# Mutating a minibinder at the active-site face of ResA

The binder covered the face of Kordia thiol-disulfide oxidoreductase ResA that carries the WCGPC active-site motif. This surface combined an exposed tryptophan, a partly hydrophobic helix and a rim of charged residues. All structures and binding outcomes were computed, and none was tested experimentally.

Target sequence: MRLKFITTLFFSLFILVGYSQDGDVAKKGQDVSDLVFTVENGKEIKLSDYKDKVVFINFFANWCGPCKLEMPYLEKHVWLKHKDNKNFAMFGFGRGDNLAKVRKFQKDFKATFPMHPDASKAIYNNFATKYIPRNYIIKNGKIVYASTGFSEEEFENMIELLDTLLKE

Starting binder, 74 residues in four helices: MLIERILEYFKERIKDSKAYEEIEELFVEAYFGPGYEDEPTDDEAEYIYYLQDKFNKLLKKHGIDFKELLREKA

Modelled complex:
């Protein structure tokens, strides 16, 4: 009976820890300033150009239900709040989506932040191997926040951190 | 919770219990469906688009624009 309770406690703890680490490639604390993203028309986004900024990165896909639920929150509480702050930059990458799918998604949700295709998943694969949506906040070239999935509670924690980072 | 607020919104506006149950089931399947693999196959993605389109059209029949509802609740 007591051994069974101990096994149950360990099992519960492993389940909780496991959710936060599955599929991660880039982790909190990691320097990603050397990453270069190739987007539509061979355009490059170099994270080294944003070393003095707080950079927000969202990964989504056109089929992703939770990504669609999150999109109005990203527009209202992240982009529209901070878009005129010279120390802030934001990018959305459509994991596995071509440009046409990204533009349709952007139009459908009236999203006004920069969004780009990642049809090959080459951009996404620097950060993770599975699950969307994903959000990363990068300051001074280092990841200071990473999330998987969408919930209002975690989104509220994220925007509170973002606000703090931008008040420096 | 956003999901609870959305479902309450539907329940208030869709008084036919059969219609509400259909909408609730379709919402869950289209946006949170079981077997949401990390990446769907092409057939799975097409089915997801079909469910989401069916859901949005069904809501429009009840006077609800789902994307506008999401923006209002955000």
């Amino acid at each position: 009976m007591r051994l069974k309770f101990i096994t149950t406690l360990f099992f519960s703890l492993f389940i909780l820890v496991g959710y936060s680490q599955d599929g991660d490639v880039a982790k909190k604390g990691q320097d990603v300033s050397d990453l270069v993203f190739t987007v539509e028309n061979g355009k490059e986004i170099k994270l080294s150009d944003y070393k003095d900024k707080v950079v927000f990165i969202n990964f989504f896909a056109n089929w992703c239900g939770p990504c669609k639920l999150e999109m109005p929150y990203l527009e209202k509480h992240v982009w529209l709040k901070h878009k005129d702050n010279k120390n802030f930059a934001m990018f959305g990458f459509g994991r596995g989506d071509n440009l046409a799918k990204v533009r349709k998604f952007q139009k459908d949700f009236k999203a006004t932040f920069p969004m780009h295709p990642d049809a090959s998943k080459a951009i996404y694969n620097n950060f993770a191997t599975k699950y969307i949506p994903r959000n990363y906040i990068i300051k001074n070239g280092k990841i200071v926040y990473a999330s998987t999935g969408f919930s209002e509670e975690e989104f509220e924690n994220m925007i509170e951190l973002l606000d703090t980072l931008l008040k420096e | 919770m956003l999901i609870e607020r959305i479902l309450e919104y539907f329940k208030e506006r869709i008084k036919d219990s059969k219609a509400y149950e259909e909408i609730e089931e379709l919402f869950v399947e289209a946006y949170f469906g079981p077997g949401y693999e990390d990446e769907p196959t092409d057939d799975e993605a097409e089915y997801i688009y079909y469910l989401q389109d069916k859901f949005n059209k069904l809501l429009k029949k009840h006077g609800i624009d789902f994307k506008e509802l999401l923006r209002e609740k955000a």

A script chose the mutations, all in the binder. Each variant was built on and compared with the baseline, the best design up to that point.

## P40M/R71G

Benchmarked against the starting design, P40M/R71G ranked lower for predicted binding and was dropped. Loop residue 40 lay against target W63 as either proline or methionine. R71, in helix 4, had rested on target P72 and K110, whereas glycine only grazed P72. Lost packing was a plausible cause, but both mutations also added backbone flexibility, and their effects could not be separated.

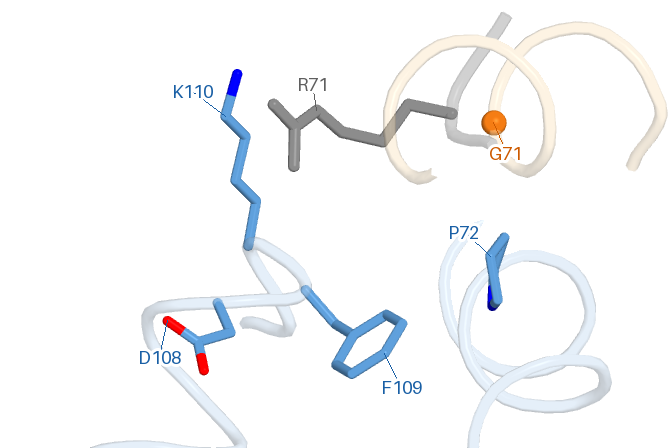
R71G near target P72, D108, F109 and K110, with the old side chain gray, the new one orange and target residues blue. Only one of the repeated predictions is pictured each time, with dashes for its possible hydrogen bonds; the text counts only contacts that most of the models share.

## K67Y

Adding K67Y was predicted to tighten binding, and this variant became the baseline. In helix 4, lysine had lain against target D108 and F109, forming a salt bridge with D108. Tyrosine gave up the salt bridge but kept both neighbors, suggesting that a broad aromatic ring suited the patch beside F109 better than a flexible, charged chain. Binder R71 also gained a hydrogen bond to the target D108 backbone, while binder F66 left target L69.

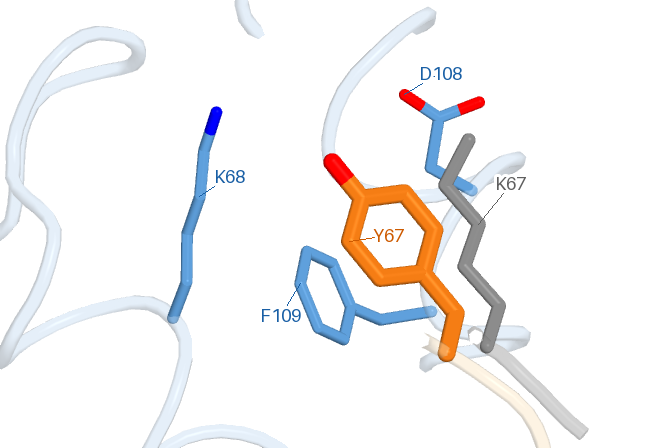
K67Y with target K68, D108 and F109.

## M1S/A45I

In the modeled complex, M1S/A45I was an affinity-enhancing change, and both mutations were carried forward. The N-terminal residue only brushed target E152 in either form. Position 45, in helix 3, met target W63 before and after, and isoleucine probably covered more of the indole, although its contribution was not isolated. Meanwhile, binder E39 exchanged a salt bridge to target K121 for contacts with target R95, K130 and Y131.

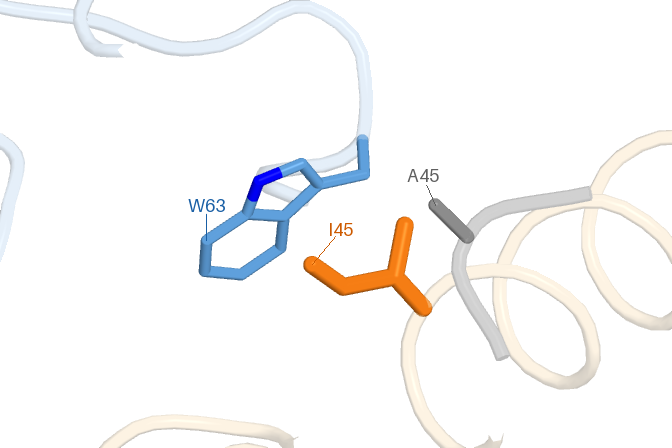
A45I beside target W63.

## E37M/K73L

With E37M/K73L, the complex was predicted to form about as readily, so the baseline stood. Loop residue E37 had just reached target Y131, and methionine made no lasting contact. Position 73, in helix 4, skimmed target Y73 as either lysine or leucine. Added hydrophobicity apparently offered little where there was so little surface to bury.

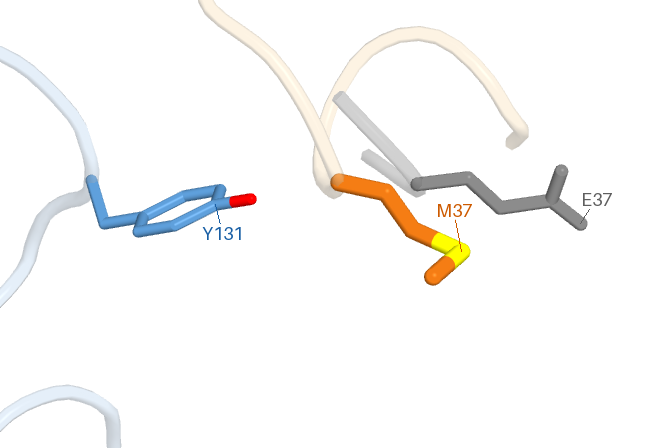
E37M near target Y131.

## D38G

In silico, the affinity of D38G was on par with the baseline, which was retained. This loop aspartate had formed a salt bridge with target R95 in the starting design, but in the baseline E39 held that role and D38 had no persistent partner. Glycine, which merely grazed target Y131, therefore seemed to sacrifice little.

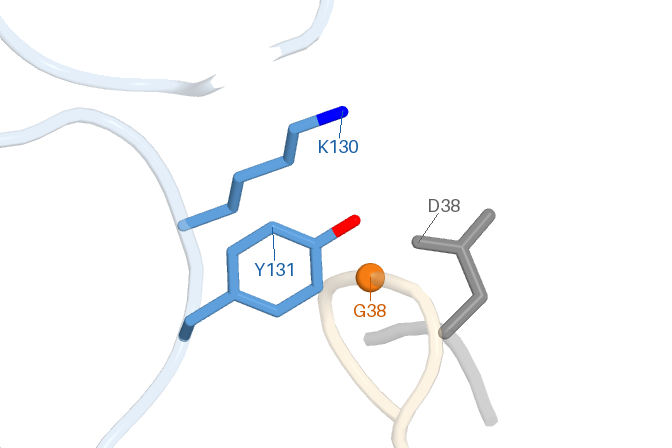
D38G near target K130 and Y131.

## E37M/Y49L

Set against the baseline, E37M/Y49L ranked equally for predicted binding and was not kept. Methionine again lost the faint contact with target Y131. In helix 3, Y49 had spanned target N62 and W63, while leucine reached only W63. Preserving a nonpolar contact with the tryptophan may have been enough.

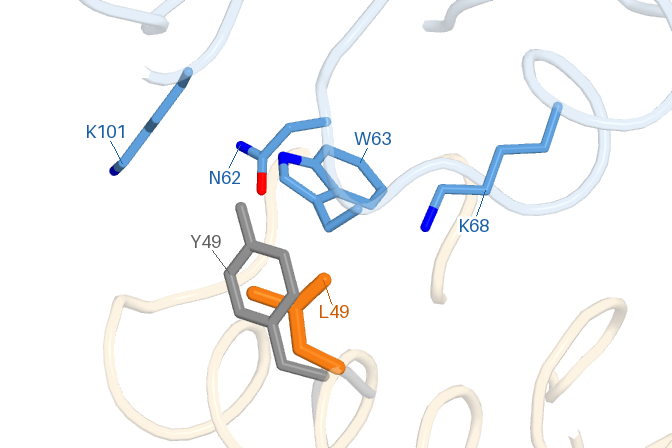
Y49L with target N62, W63, K68 and K101.

## E39N/Y49L

Introducing E39N/Y49L was expected to make no appreciable difference to binding, and the baseline stayed. E39 had paired with target R95, leaned on K130 and hydrogen-bonded to the Y131 backbone. Asparagine instead hydrogen-bonded to target K121, while binder L49 again held only W63. The binder settled into a different position, with its D38 now against target K130 and Y131, which may have compensated.

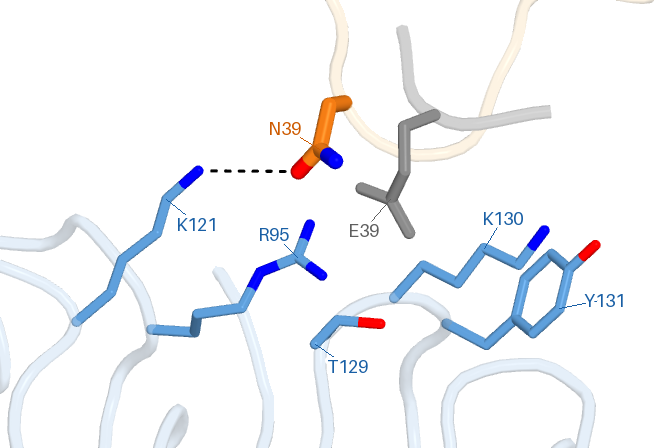
E39N with target R95, K121, T129, K130 and Y131.

## Y49L

On its own, Y49L was an affinity-neutral change in the model and was not adopted. Leucine kept target W63 and gave up N62, indicating that the extra reach of tyrosine was dispensable. A baseline hydrogen bond between binder Y67 and target K68 also disappeared, as it had in the previous variant, without an evident penalty.

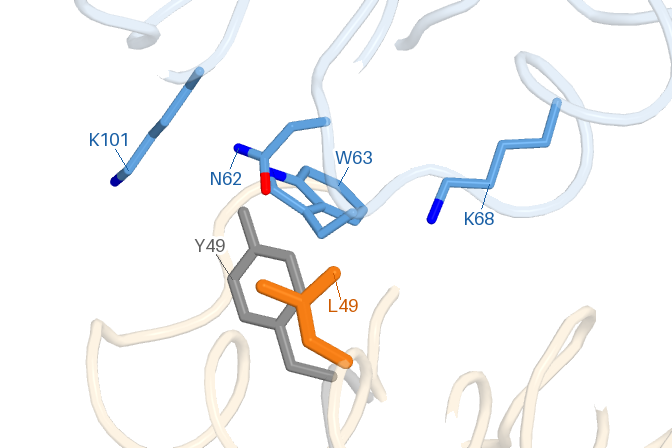
Y49L alongside target N62, W63, K68 and K101.

## S1A/E68K

Upon S1A/E68K, the complex was predicted to form as readily as before, leaving the baseline in place. Alanine, like serine, only brushed target E152. In helix 4, E68 had been in marginal contact with target K110, and lysine had no regular partner. The position was probably too peripheral for a charge reversal to matter.

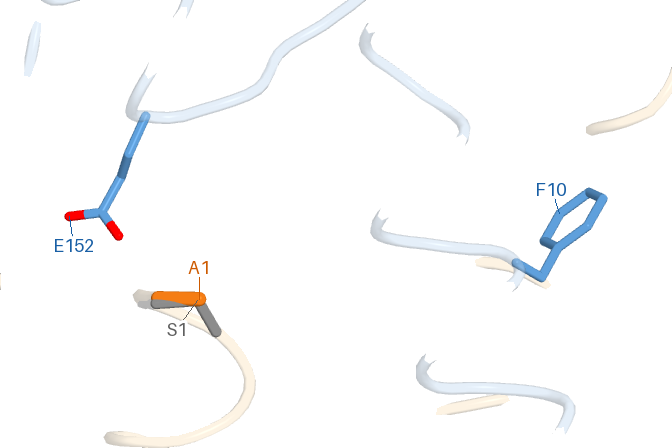
S1A near target F10 and E152.

## V28I/E68N

The computed affinity of V28I/E68N matched the baseline, and neither mutation was kept. Position 28, in helix 2, made no sustained target contact as valine or isoleucine. Asparagine at 68 lost the glancing contact with target K110, again suggesting that this glutamate contributed little.

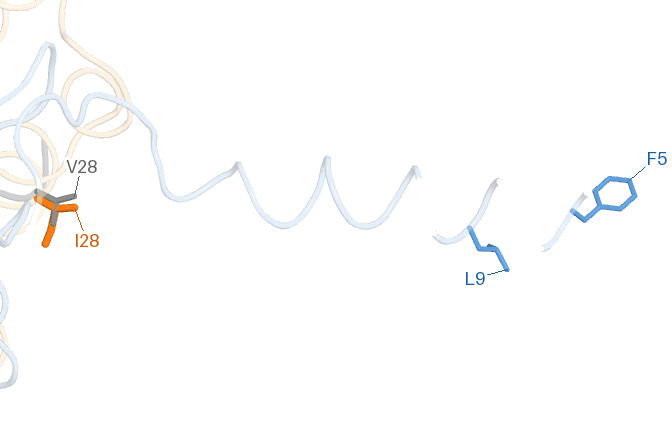
V28I with target F5 and L9.

## I45V/L70F

Compared with the baseline, I45V/L70F ranked far lower for predicted binding and was discarded. Valine still met target W63, though with one carbon fewer. In helix 4, L70 had sat against target L69, and phenylalanine spread across target K68, L69 and P72, while binder Y67 lost its hydrogen bond to K68. The ring may have crowded the target helix despite touching more of it, but the smaller valine could also have contributed.

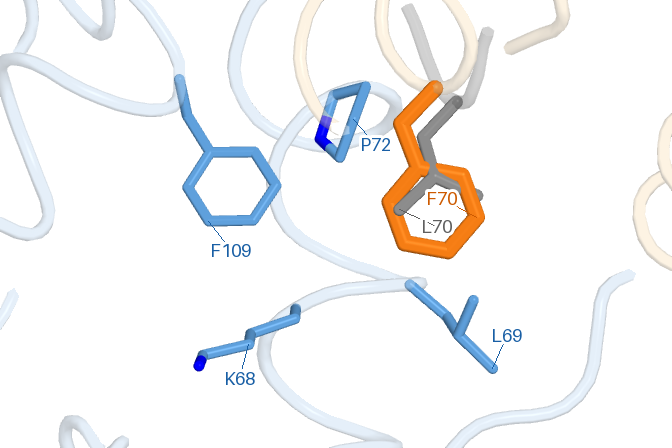
L70F with target K68, L69, P72 and F109.

## E39F

Adding E39F was expected to leave binding essentially unchanged, so the baseline was kept. The loop lost its salt bridge to target R95 and its hydrogen bond to the Y131 backbone. In exchange, the ring nestled among target W63, R95, Y124, K130, Y131 and I132. Nonpolar burial perhaps just repaid the polar interactions it replaced.

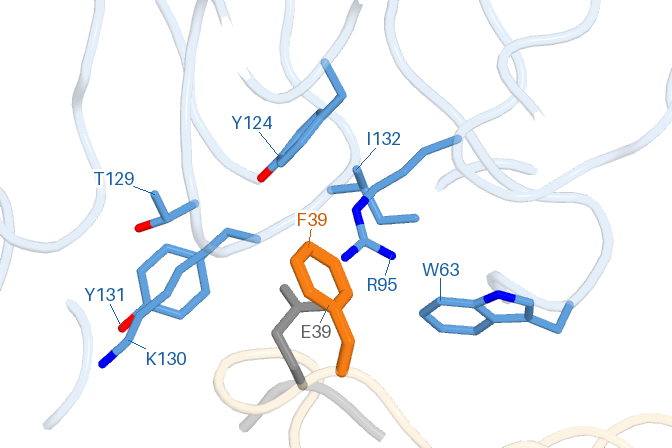
E39F among target W63, R95, Y124, T129, K130, Y131 and I132.

## R5E

For the modeled complex, R5E was affinity-neutral and was not carried forward. R5, in helix 1, had hydrogen-bonded to target Y73 and formed a salt bridge with target E152. Glutamate lost both and placed a like charge near E152. The contacts did not explain this tolerance, though water could have screened the charges.

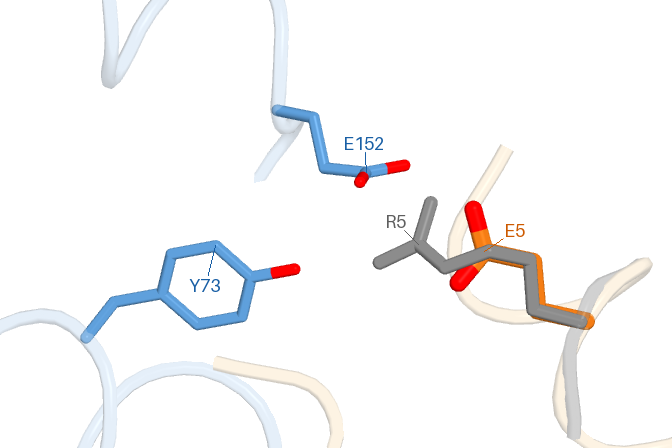
R5E beside target Y73 and E152.

## R71K

With R71K, the complex was predicted to form about as readily, and the baseline held. Arginine had lain on target P72 and K110 and hydrogen-bonded to the D108 backbone. Lysine lost that bond but rested on target P72 and F109, its charge still close to K110. A long aliphatic stem over P72 thus appeared more useful than the guanidinium group.

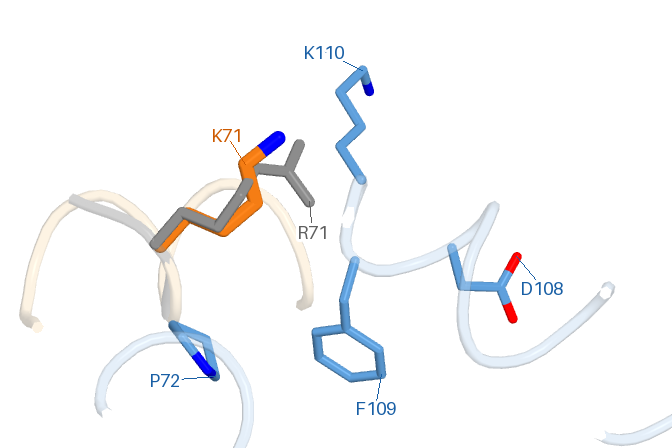
R71K with target P72, D108, F109 and K110.

## E21R

In silico, E21R bound about as well as the baseline and was set aside. Neither side chain at this helix 2 position engaged the target consistently, which probably explained the indifference to charge.

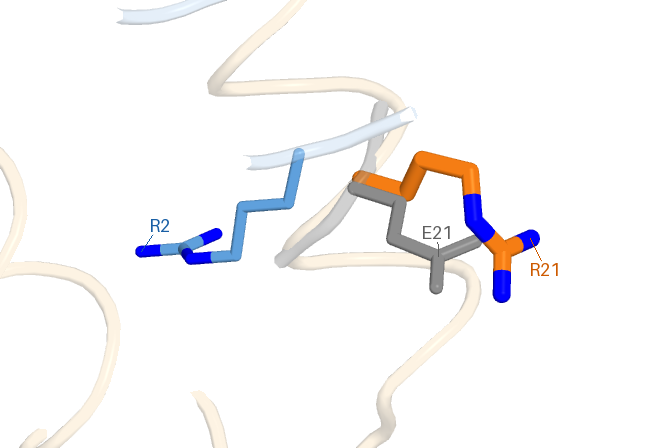
E21R with target R2.

## I3A

Benchmarked against the baseline, I3A ranked equally for predicted binding and was not retained. Although adjacent to the interface residue L2 in binder helix 1, position 3 had no stable target contact before or after, so trimming it presumably left the interface much as it was.

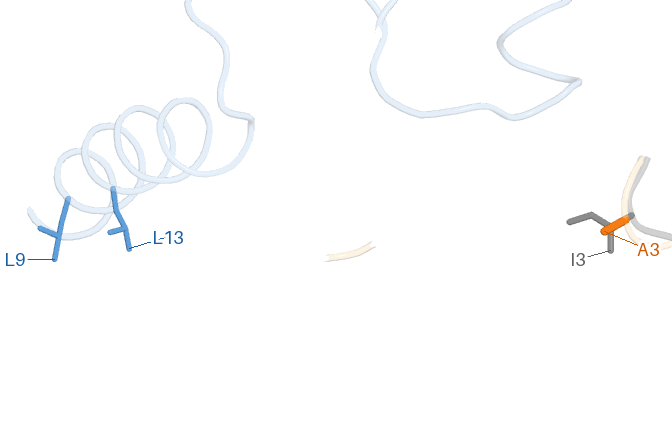
I3A with target L9 and L13.

## V28W/L70F

Adding V28W/L70F was predicted to weaken binding greatly, and the baseline stood. Tryptophan, like valine, made no lasting target contact. F70 extended from target L69 to P72, while hydrogen bonds from binder Y67 to target K68 and from the binder A74 backbone to target K76 were lost. L70F was common to both large declines, which suggested that it displaced helix 4. It was never tested alone, however, and W28 might have disturbed the binder's own fold.

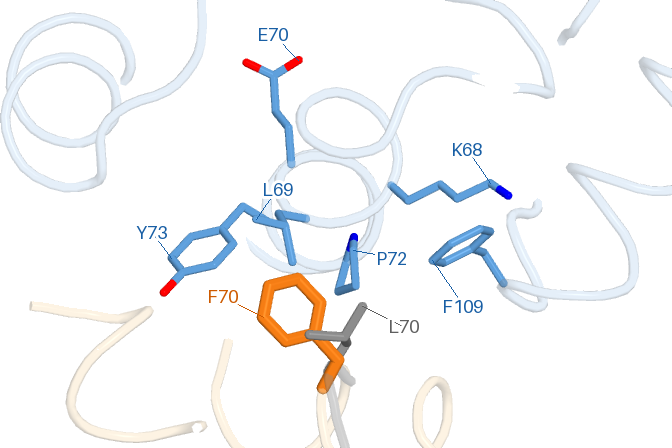
L70F with target K68, L69, E70, P72, Y73 and F109.

## The final design

The best design carried M1S/A45I/K67Y. Its predicted binding was far better than that of the starting design, and its interface was modeled with confidence.

Final sequence: SLIERILEYFKERIKDSKAYEEIEELFVEAYFGPGYEDEPTDDEIEYIYYLQDKFNKLLKKHGIDFYELLREKA

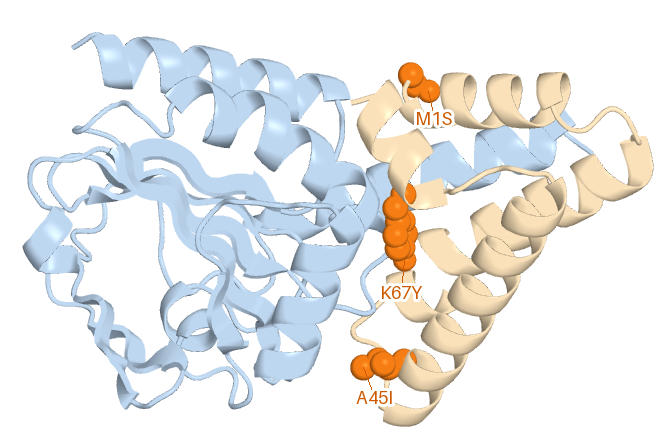
The final complex, with the target pale blue, the binder pale orange and side chains that differ from the start as orange spheres.

## What ResA wants from a binder

The predictions favored a largely nonpolar collar around target W63, formed by binder Y36, P40, I45, I48 and Y49, with Y36 and Q52 hydrogen-bonding to the backbone of the active-site motif. Isoleucine at 45 accompanied an improvement, and either tyrosine or leucine served at 49. The neighboring target helix was covered by binder L2, Y31, F32, L70 and A74, though of these only L70 was varied.

In helix 4, the models favored tyrosine over lysine at 67, against target D108 and F109, and were consistent with leucine at 70 and a long side chain, arginine or lysine, at 71. Salt bridges appeared less important, since those of binder R5 and E39 could be removed without predicted loss, and peripheral substitutions brought no evident gain. The changes to avoid, with the caveat that each was tested only in combination, were phenylalanine at 70 and, less certainly, glycine at 71 or methionine at 40.